A minibinder against a Flavobacteriales protein tyrosine phosphatase

The target is a protein tyrosine phosphatase from Flavobacteriales, one of a class of enzymes that remove phosphate from tyrosine side chains.

Target sequence: MRALVVCLGNICRSPIGEGLLKHHAALTGLPLTVDSAGTSGWHQGDLPDERSIAVMKHHGHDIRDQRSRALTQEDLYLFDFILVMDEQNEQDVMALGHGTARVARFVPGQDVPDPYFGGTNGFETVYTMVDQAAQNWIKEWHTTKL

Starting design, a helical minibinder of 65 residues: QSADERRLEALLAKPIEEMTAEDFAELTELQIARPEIFSPEEKAEYKRRDRAMYRRAAAGEITPP

The site is built mostly from target loops. One carries L8 and I11, another W42 and H43, and a third runs through P113, D114, P115, Y116, F117, G118 and G119. Helix 2 of the starting binder lays F24, T28, E29 and I32 along that third loop. Helix 3 brings Y54 to where the loops meet, and the binder's tail rests against target Y116 and F117.

All structures and binding changes described here are computed, and none has been confirmed by measurement.

1. Mutating E to D at position 29 and D to L at position 50 is predicted to strengthen binding greatly. On helix 2, D29 keeps the hydrogen bond that glutamate makes to the backbone of target G119. On helix 3, D50 sits close to the like charge of target D114, whereas L50 lies against target F117. Trading repulsion for a hydrophobic contact is a plausible explanation, though the step does not separate the mutations. Both enter the running best.

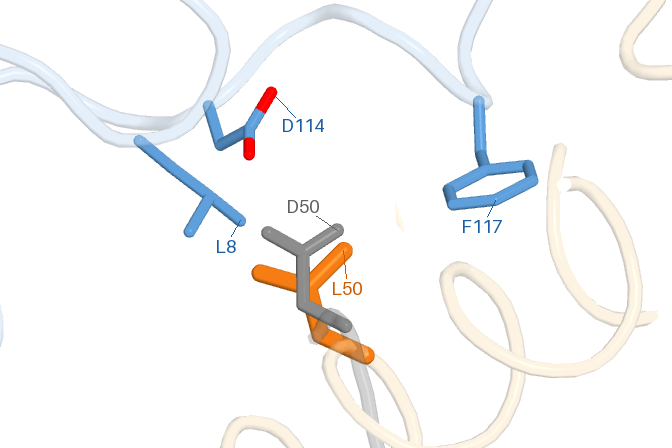
D to L at position 50, with the old side chain in gray, the new one in orange, and target L8, D114 and F117 in blue. In every panel, a dashed line is a polar contact in that particular model; only those that persist from model to model count as bonds in the text.

2. With D to K at position 29, computed binding goes down sharply. The lysine leans on target G118 and gives up the hydrogen bond to G119. A carboxylate can accept a hydrogen bond from a backbone amide and lysine cannot, which probably accounts for the loss. D29 stays.

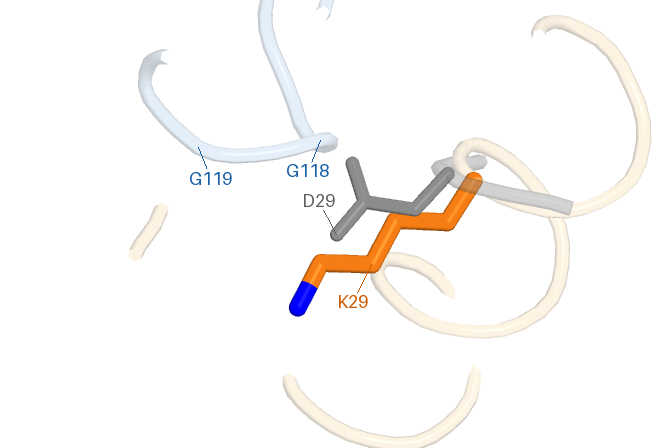
D to K at position 29, beside target G118 and G119.

3. A to I at position 25 scores far below the running best. This helix 2 alanine only grazes target F117 and G118, while isoleucine presses against G118. The added contact brings no benefit, perhaps because a bulky side chain disturbs how the helix seats on the loop. Alanine is retained.

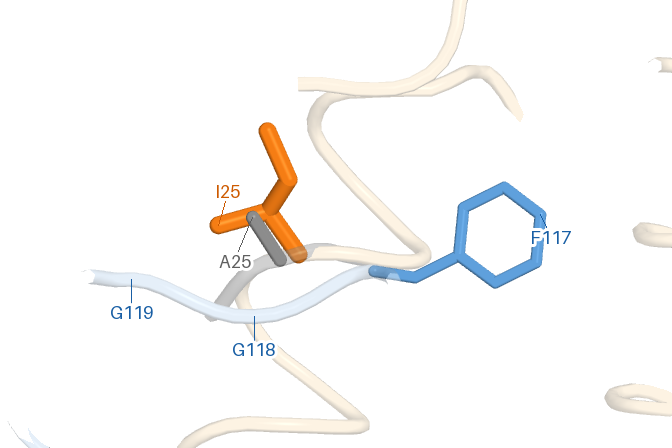
A to I at position 25, with target F117, G118 and G119.

4. This step combines Y to N at position 54 with P to D at position 65, and predicted affinity is much lower. Binder Y54 contacts target L8, W42, Y116 and F117 and hydrogen-bonds to D114; the shorter asparagine reaches neither D114 nor Y116. At the tip of the tail, D65 loses the proline's contact with target F117. Either loss could matter, and neither mutation is kept.

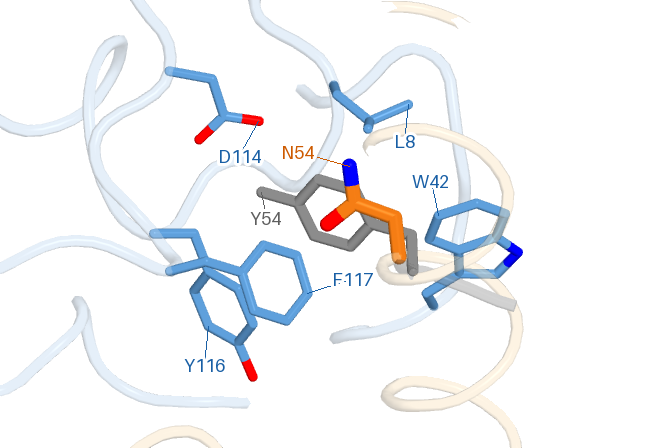
Y to N at position 54, among target L8, W42, D114, Y116 and F117.

5. The variant with D to K at position 29 and M to Y at position 53 is expected to be a far weaker binder. In the running best, D29 bonds to target G119 and M53 lies against target F117, but the variant cannot be placed reliably, so its contacts are unknown. Given step 2, the lysine could suffice to explain the result, and we learn little about the tyrosine. Both are dropped.

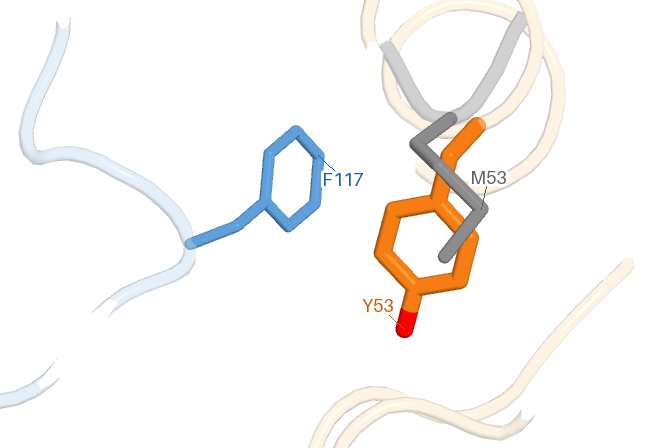
M to Y at position 53 near target F117, with the variant laid onto the earlier design's pose.

6. D to L at position 29, together with A to S at position 57, is predicted to weaken binding severely. The modelled pose is too uncertain to interpret. Leucine cannot make the aspartate's side-chain hydrogen bond to target G119, and serine adds polarity where A57 meets target F117, so either may contribute. The running best is unchanged.

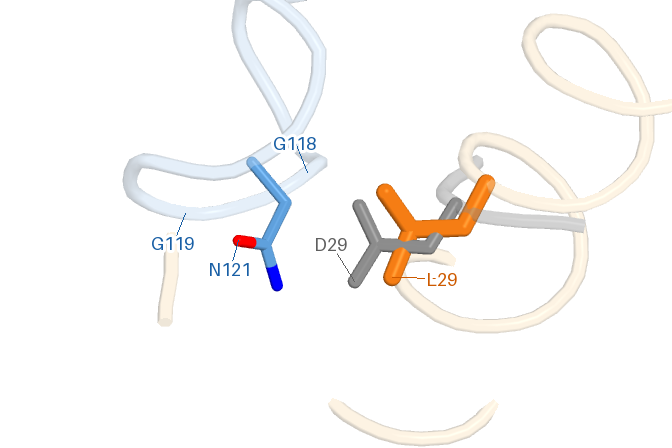
D to L at position 29, with target G118, G119 and N121.

7. Predicted affinity is lower with D to E at position 29 and A to E at position 52. Glutamate still bonds to the backbone of target G119, and position 52 on helix 3 has no consistent target contact in either form. The contacts do not explain the drop, and the pair is set aside.

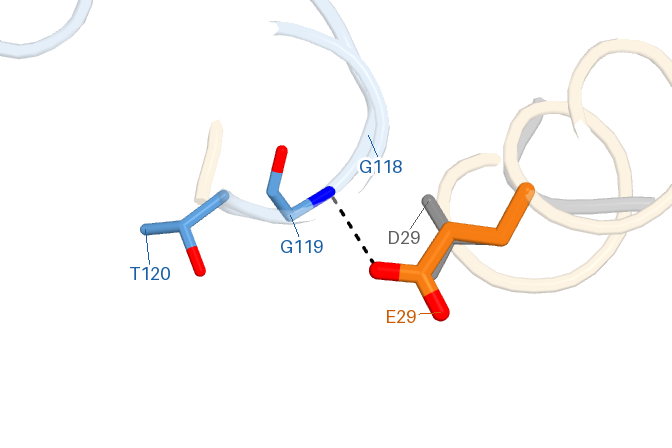
D to E at position 29, alongside target G118, G119 and T120.

8. Pairing T to Y at position 28 with Y to Q at position 54 scores far below the running best. No trustworthy pose emerges. The mutations put a large ring where T28 fits against target F117 and G118, and remove the ring that bridges the target's loops. Crowding and lost packing are both possible, and neither mutation goes forward.

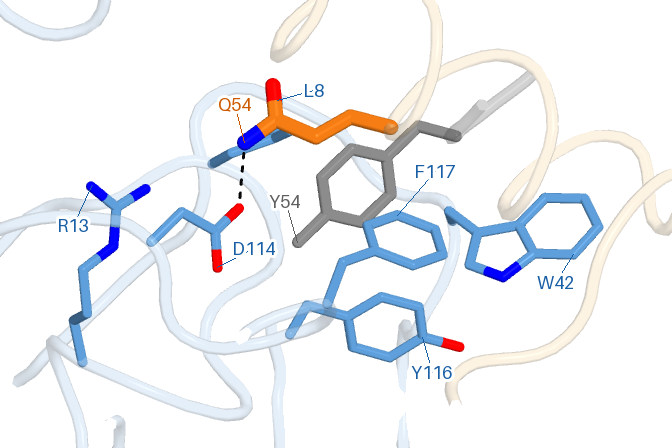
Y to Q at position 54, with target L8, R13, W42, D114, Y116 and F117.

9. On mutating I to Q at position 32, computed binding goes down steeply. Binder I32 nestles among target P113, P115, G122 and T125, a largely nonpolar patch. The variant's placement is uncertain, but this is a single mutation, and the likely reading is that a polar amide is a poor match for that surface. I32 stays.

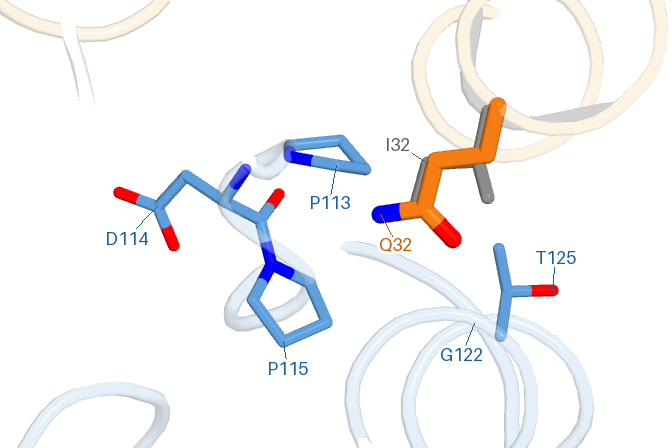
I to Q at position 32 near target P113, D114, P115, G122 and T125, with the variant laid onto the earlier design's pose.

10. A to V at position 25 with Y to R at position 54 leaves predicted affinity about the same. Valine, like alanine, only brushes the target loop. Arginine keeps the contacts with target L8, W42, Y116 and F117 and forms a salt bridge to D114, although it also approaches the positive charge of target R13. The mutations may each be neutral or may cancel, and the running best stands.

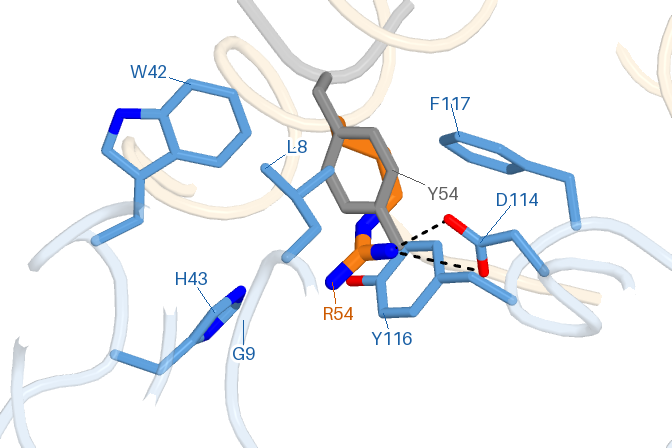
Y to R at position 54, among target L8, G9, W42, H43, D114, Y116 and F117.

11. Y to R at position 54 on its own is predicted to strengthen binding. The long side chain again preserves most of the tyrosine's packing and replaces the hydrogen bond to target D114 with a salt bridge, apparently outweighing the nearness of target R13. Binder R55 and A58 now meet target W42, and A57 shifts from target F117 to Y116. R54 joins the running best. By comparison, the valine in step 10 seems to cancel this gain, in line with the cost of isoleucine there.

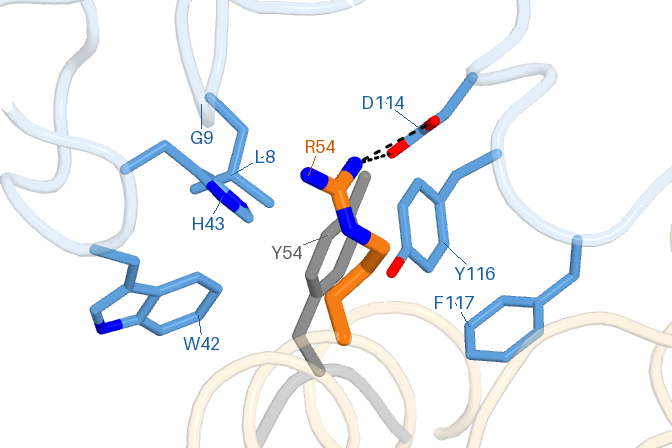
Y to R at position 54, shown with target L8, G9, W42, H43, D114, Y116 and F117.

12. With A to G at position 57 and I to R at position 62, the design is expected to be a much weaker binder. A57 rests on target Y116 and I62 on target F117, and neither replacement holds a lasting contact. Uncovering these rings probably costs binding, and glycine may also loosen helix 3, but the effects cannot be separated. Both are discarded.

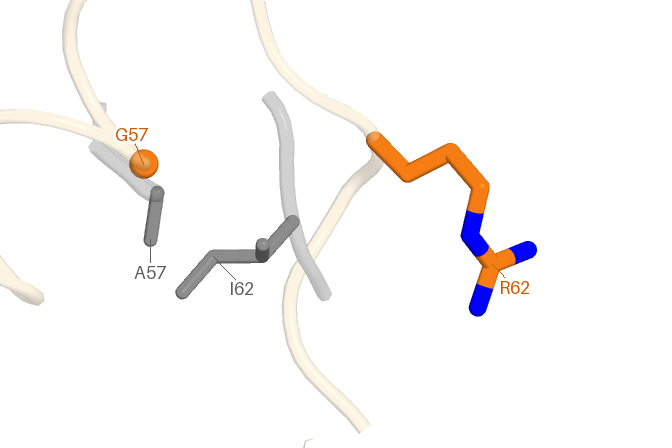
I to R at position 62 and A to G at position 57, with the old binder laid onto the new pose and no target residue close enough to be drawn.

13. Computed binding goes up with F to M at position 24 and T to S at position 63. Methionine takes over the phenylalanine's contact with target F117, and binder A21 and L50 now reach that ring too. Position 63 in the tail makes no stable target contact before or after. A flexible methionine may let the helices close around F117, though its effect is not isolated. Both mutations are carried forward.

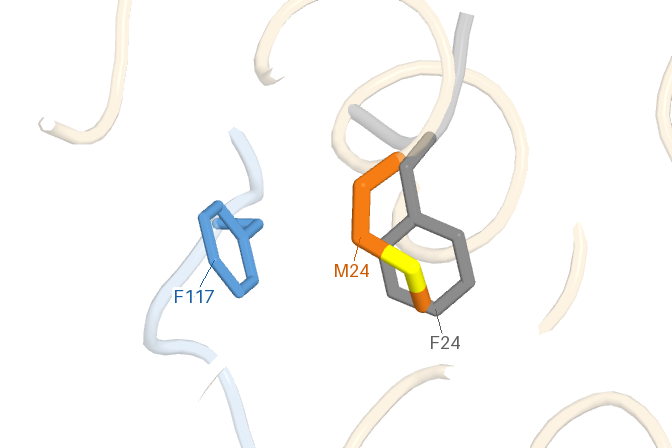
F to M at position 24, next to target F117.

14. A to T at position 21 plus A to K at position 57 scores below the running best. Threonine touches target F117 more lightly than alanine does, while lysine stays against target Y116 and adds a hydrogen bond to it. Elsewhere, binder K47 loses its salt bridge to target E87 and I62 leaves F117. Those losses may outweigh the new bond, and both alanines remain.

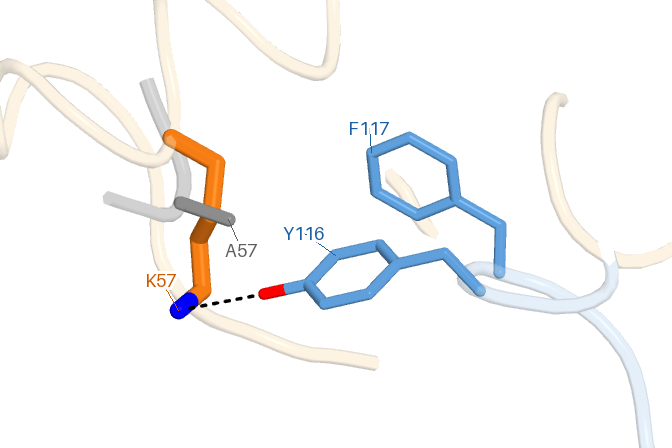
A to K at position 57, with target Y116 and F117.

15. After R to N at position 51, computed binding is essentially unchanged. Binder R51 on helix 3 forms a salt bridge with target D92, whereas asparagine merely skims target L8 and W42. The bridge seems to add little, as is common for ion pairs that compete with water. The running best keeps its arginine.

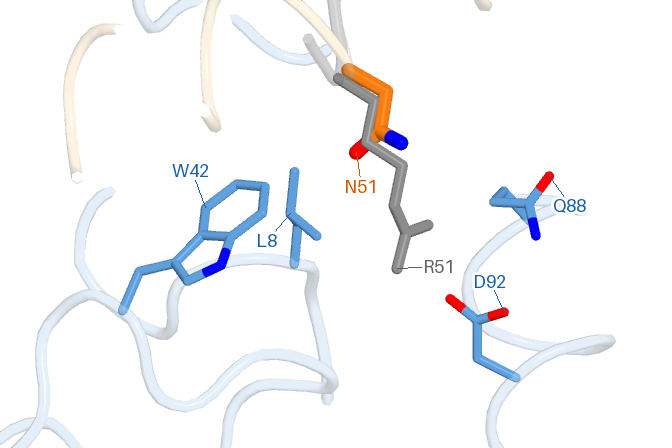
R to N at binder position 51, with target L8, W42, Q88 and D92.

16. Mutating A to K at position 25 and R to Y at position 54 is predicted to weaken binding greatly. Tyrosine still sits among target L8, W42, H43, Y116 and F117, but lacks the arginine's salt bridge to D114 and its hydrogen bond to H43. Lysine pushes against target F117 and G118. Steps 3 and 11 suggest that both mutations contribute, and neither is kept.

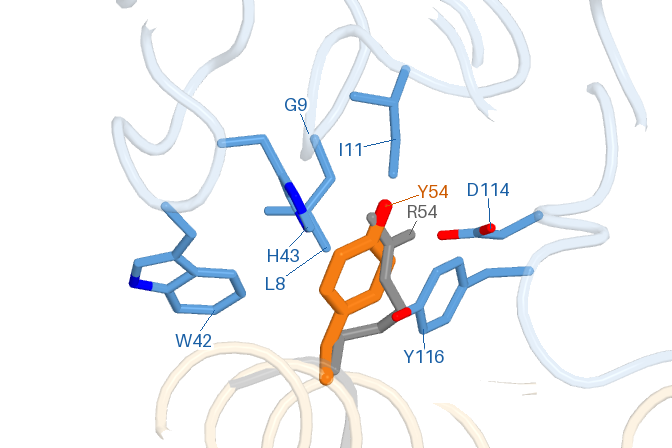
R to Y at position 54, among target L8, G9, I11, W42, H43, D114 and Y116.

17. R to T at position 51 with I to V at position 62 scores about level with the running best. Threonine gives up the salt bridge to target D92 and only just reaches target W42, while valine preserves the tail's hydrophobic contact with target F117. This again suggests that the bridge is dispensable. The mutations are not adopted.

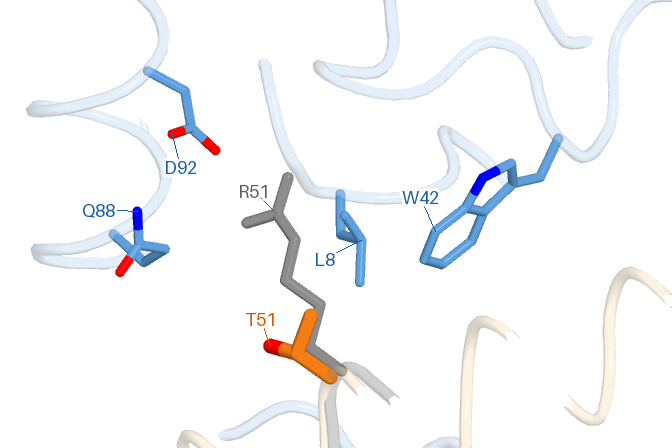
R to T at binder position 51, near target L8, W42, Q88 and D92.

The best design overall comes from step 13, and its predicted affinity is far higher than that of the start. It carries D29 and L50 from step 1, R54 from step 11, and M24 and S63 from step 13.

Final sequence: QSADERRLEALLAKPIEEMTAEDMAELTDLQIARPEIFSPEEKAEYKRRLRAMRRRAAAGEISPP

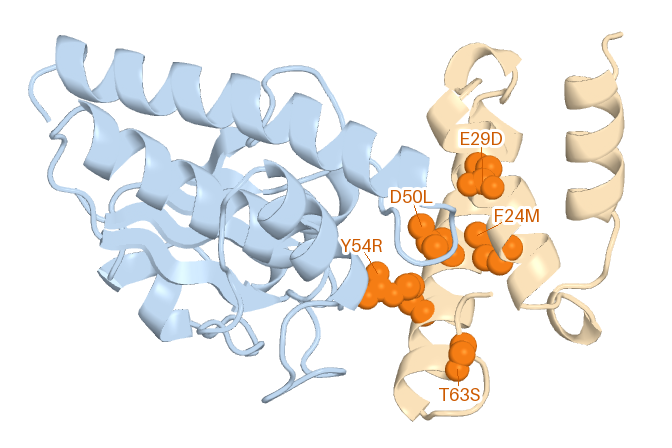
The whole final complex, with the target in pale blue, the binder in pale orange and the side chains that differ from the start as orange spheres.

The predictions favor a binder that surrounds target F117 with nonpolar side chains, here A21, M24, L50, M53 and I62, and covers target Y116 with A57 and P64. Near target D114 they favor a hydrophobic residue over an acid at position 50, although that mutation comes as part of a pair. At position 54 they favor arginine, which both packs between the loops and pairs with D114. Helix 2 does best with a small alanine at 25, a carboxylate at 29 for the backbone of target G119, probably aspartate for preference, and a hydrophobic isoleucine at 32. Binder position 51 is tolerant, and valine appears acceptable at 62.

The clearest things to avoid, on these predictions, are added bulk at 25, lysine at 29 and a polar amide at 32. Short amides at 54 and the loss of nonpolar contacts at 57 and 62 also look unfavorable, though that evidence comes only from paired mutations.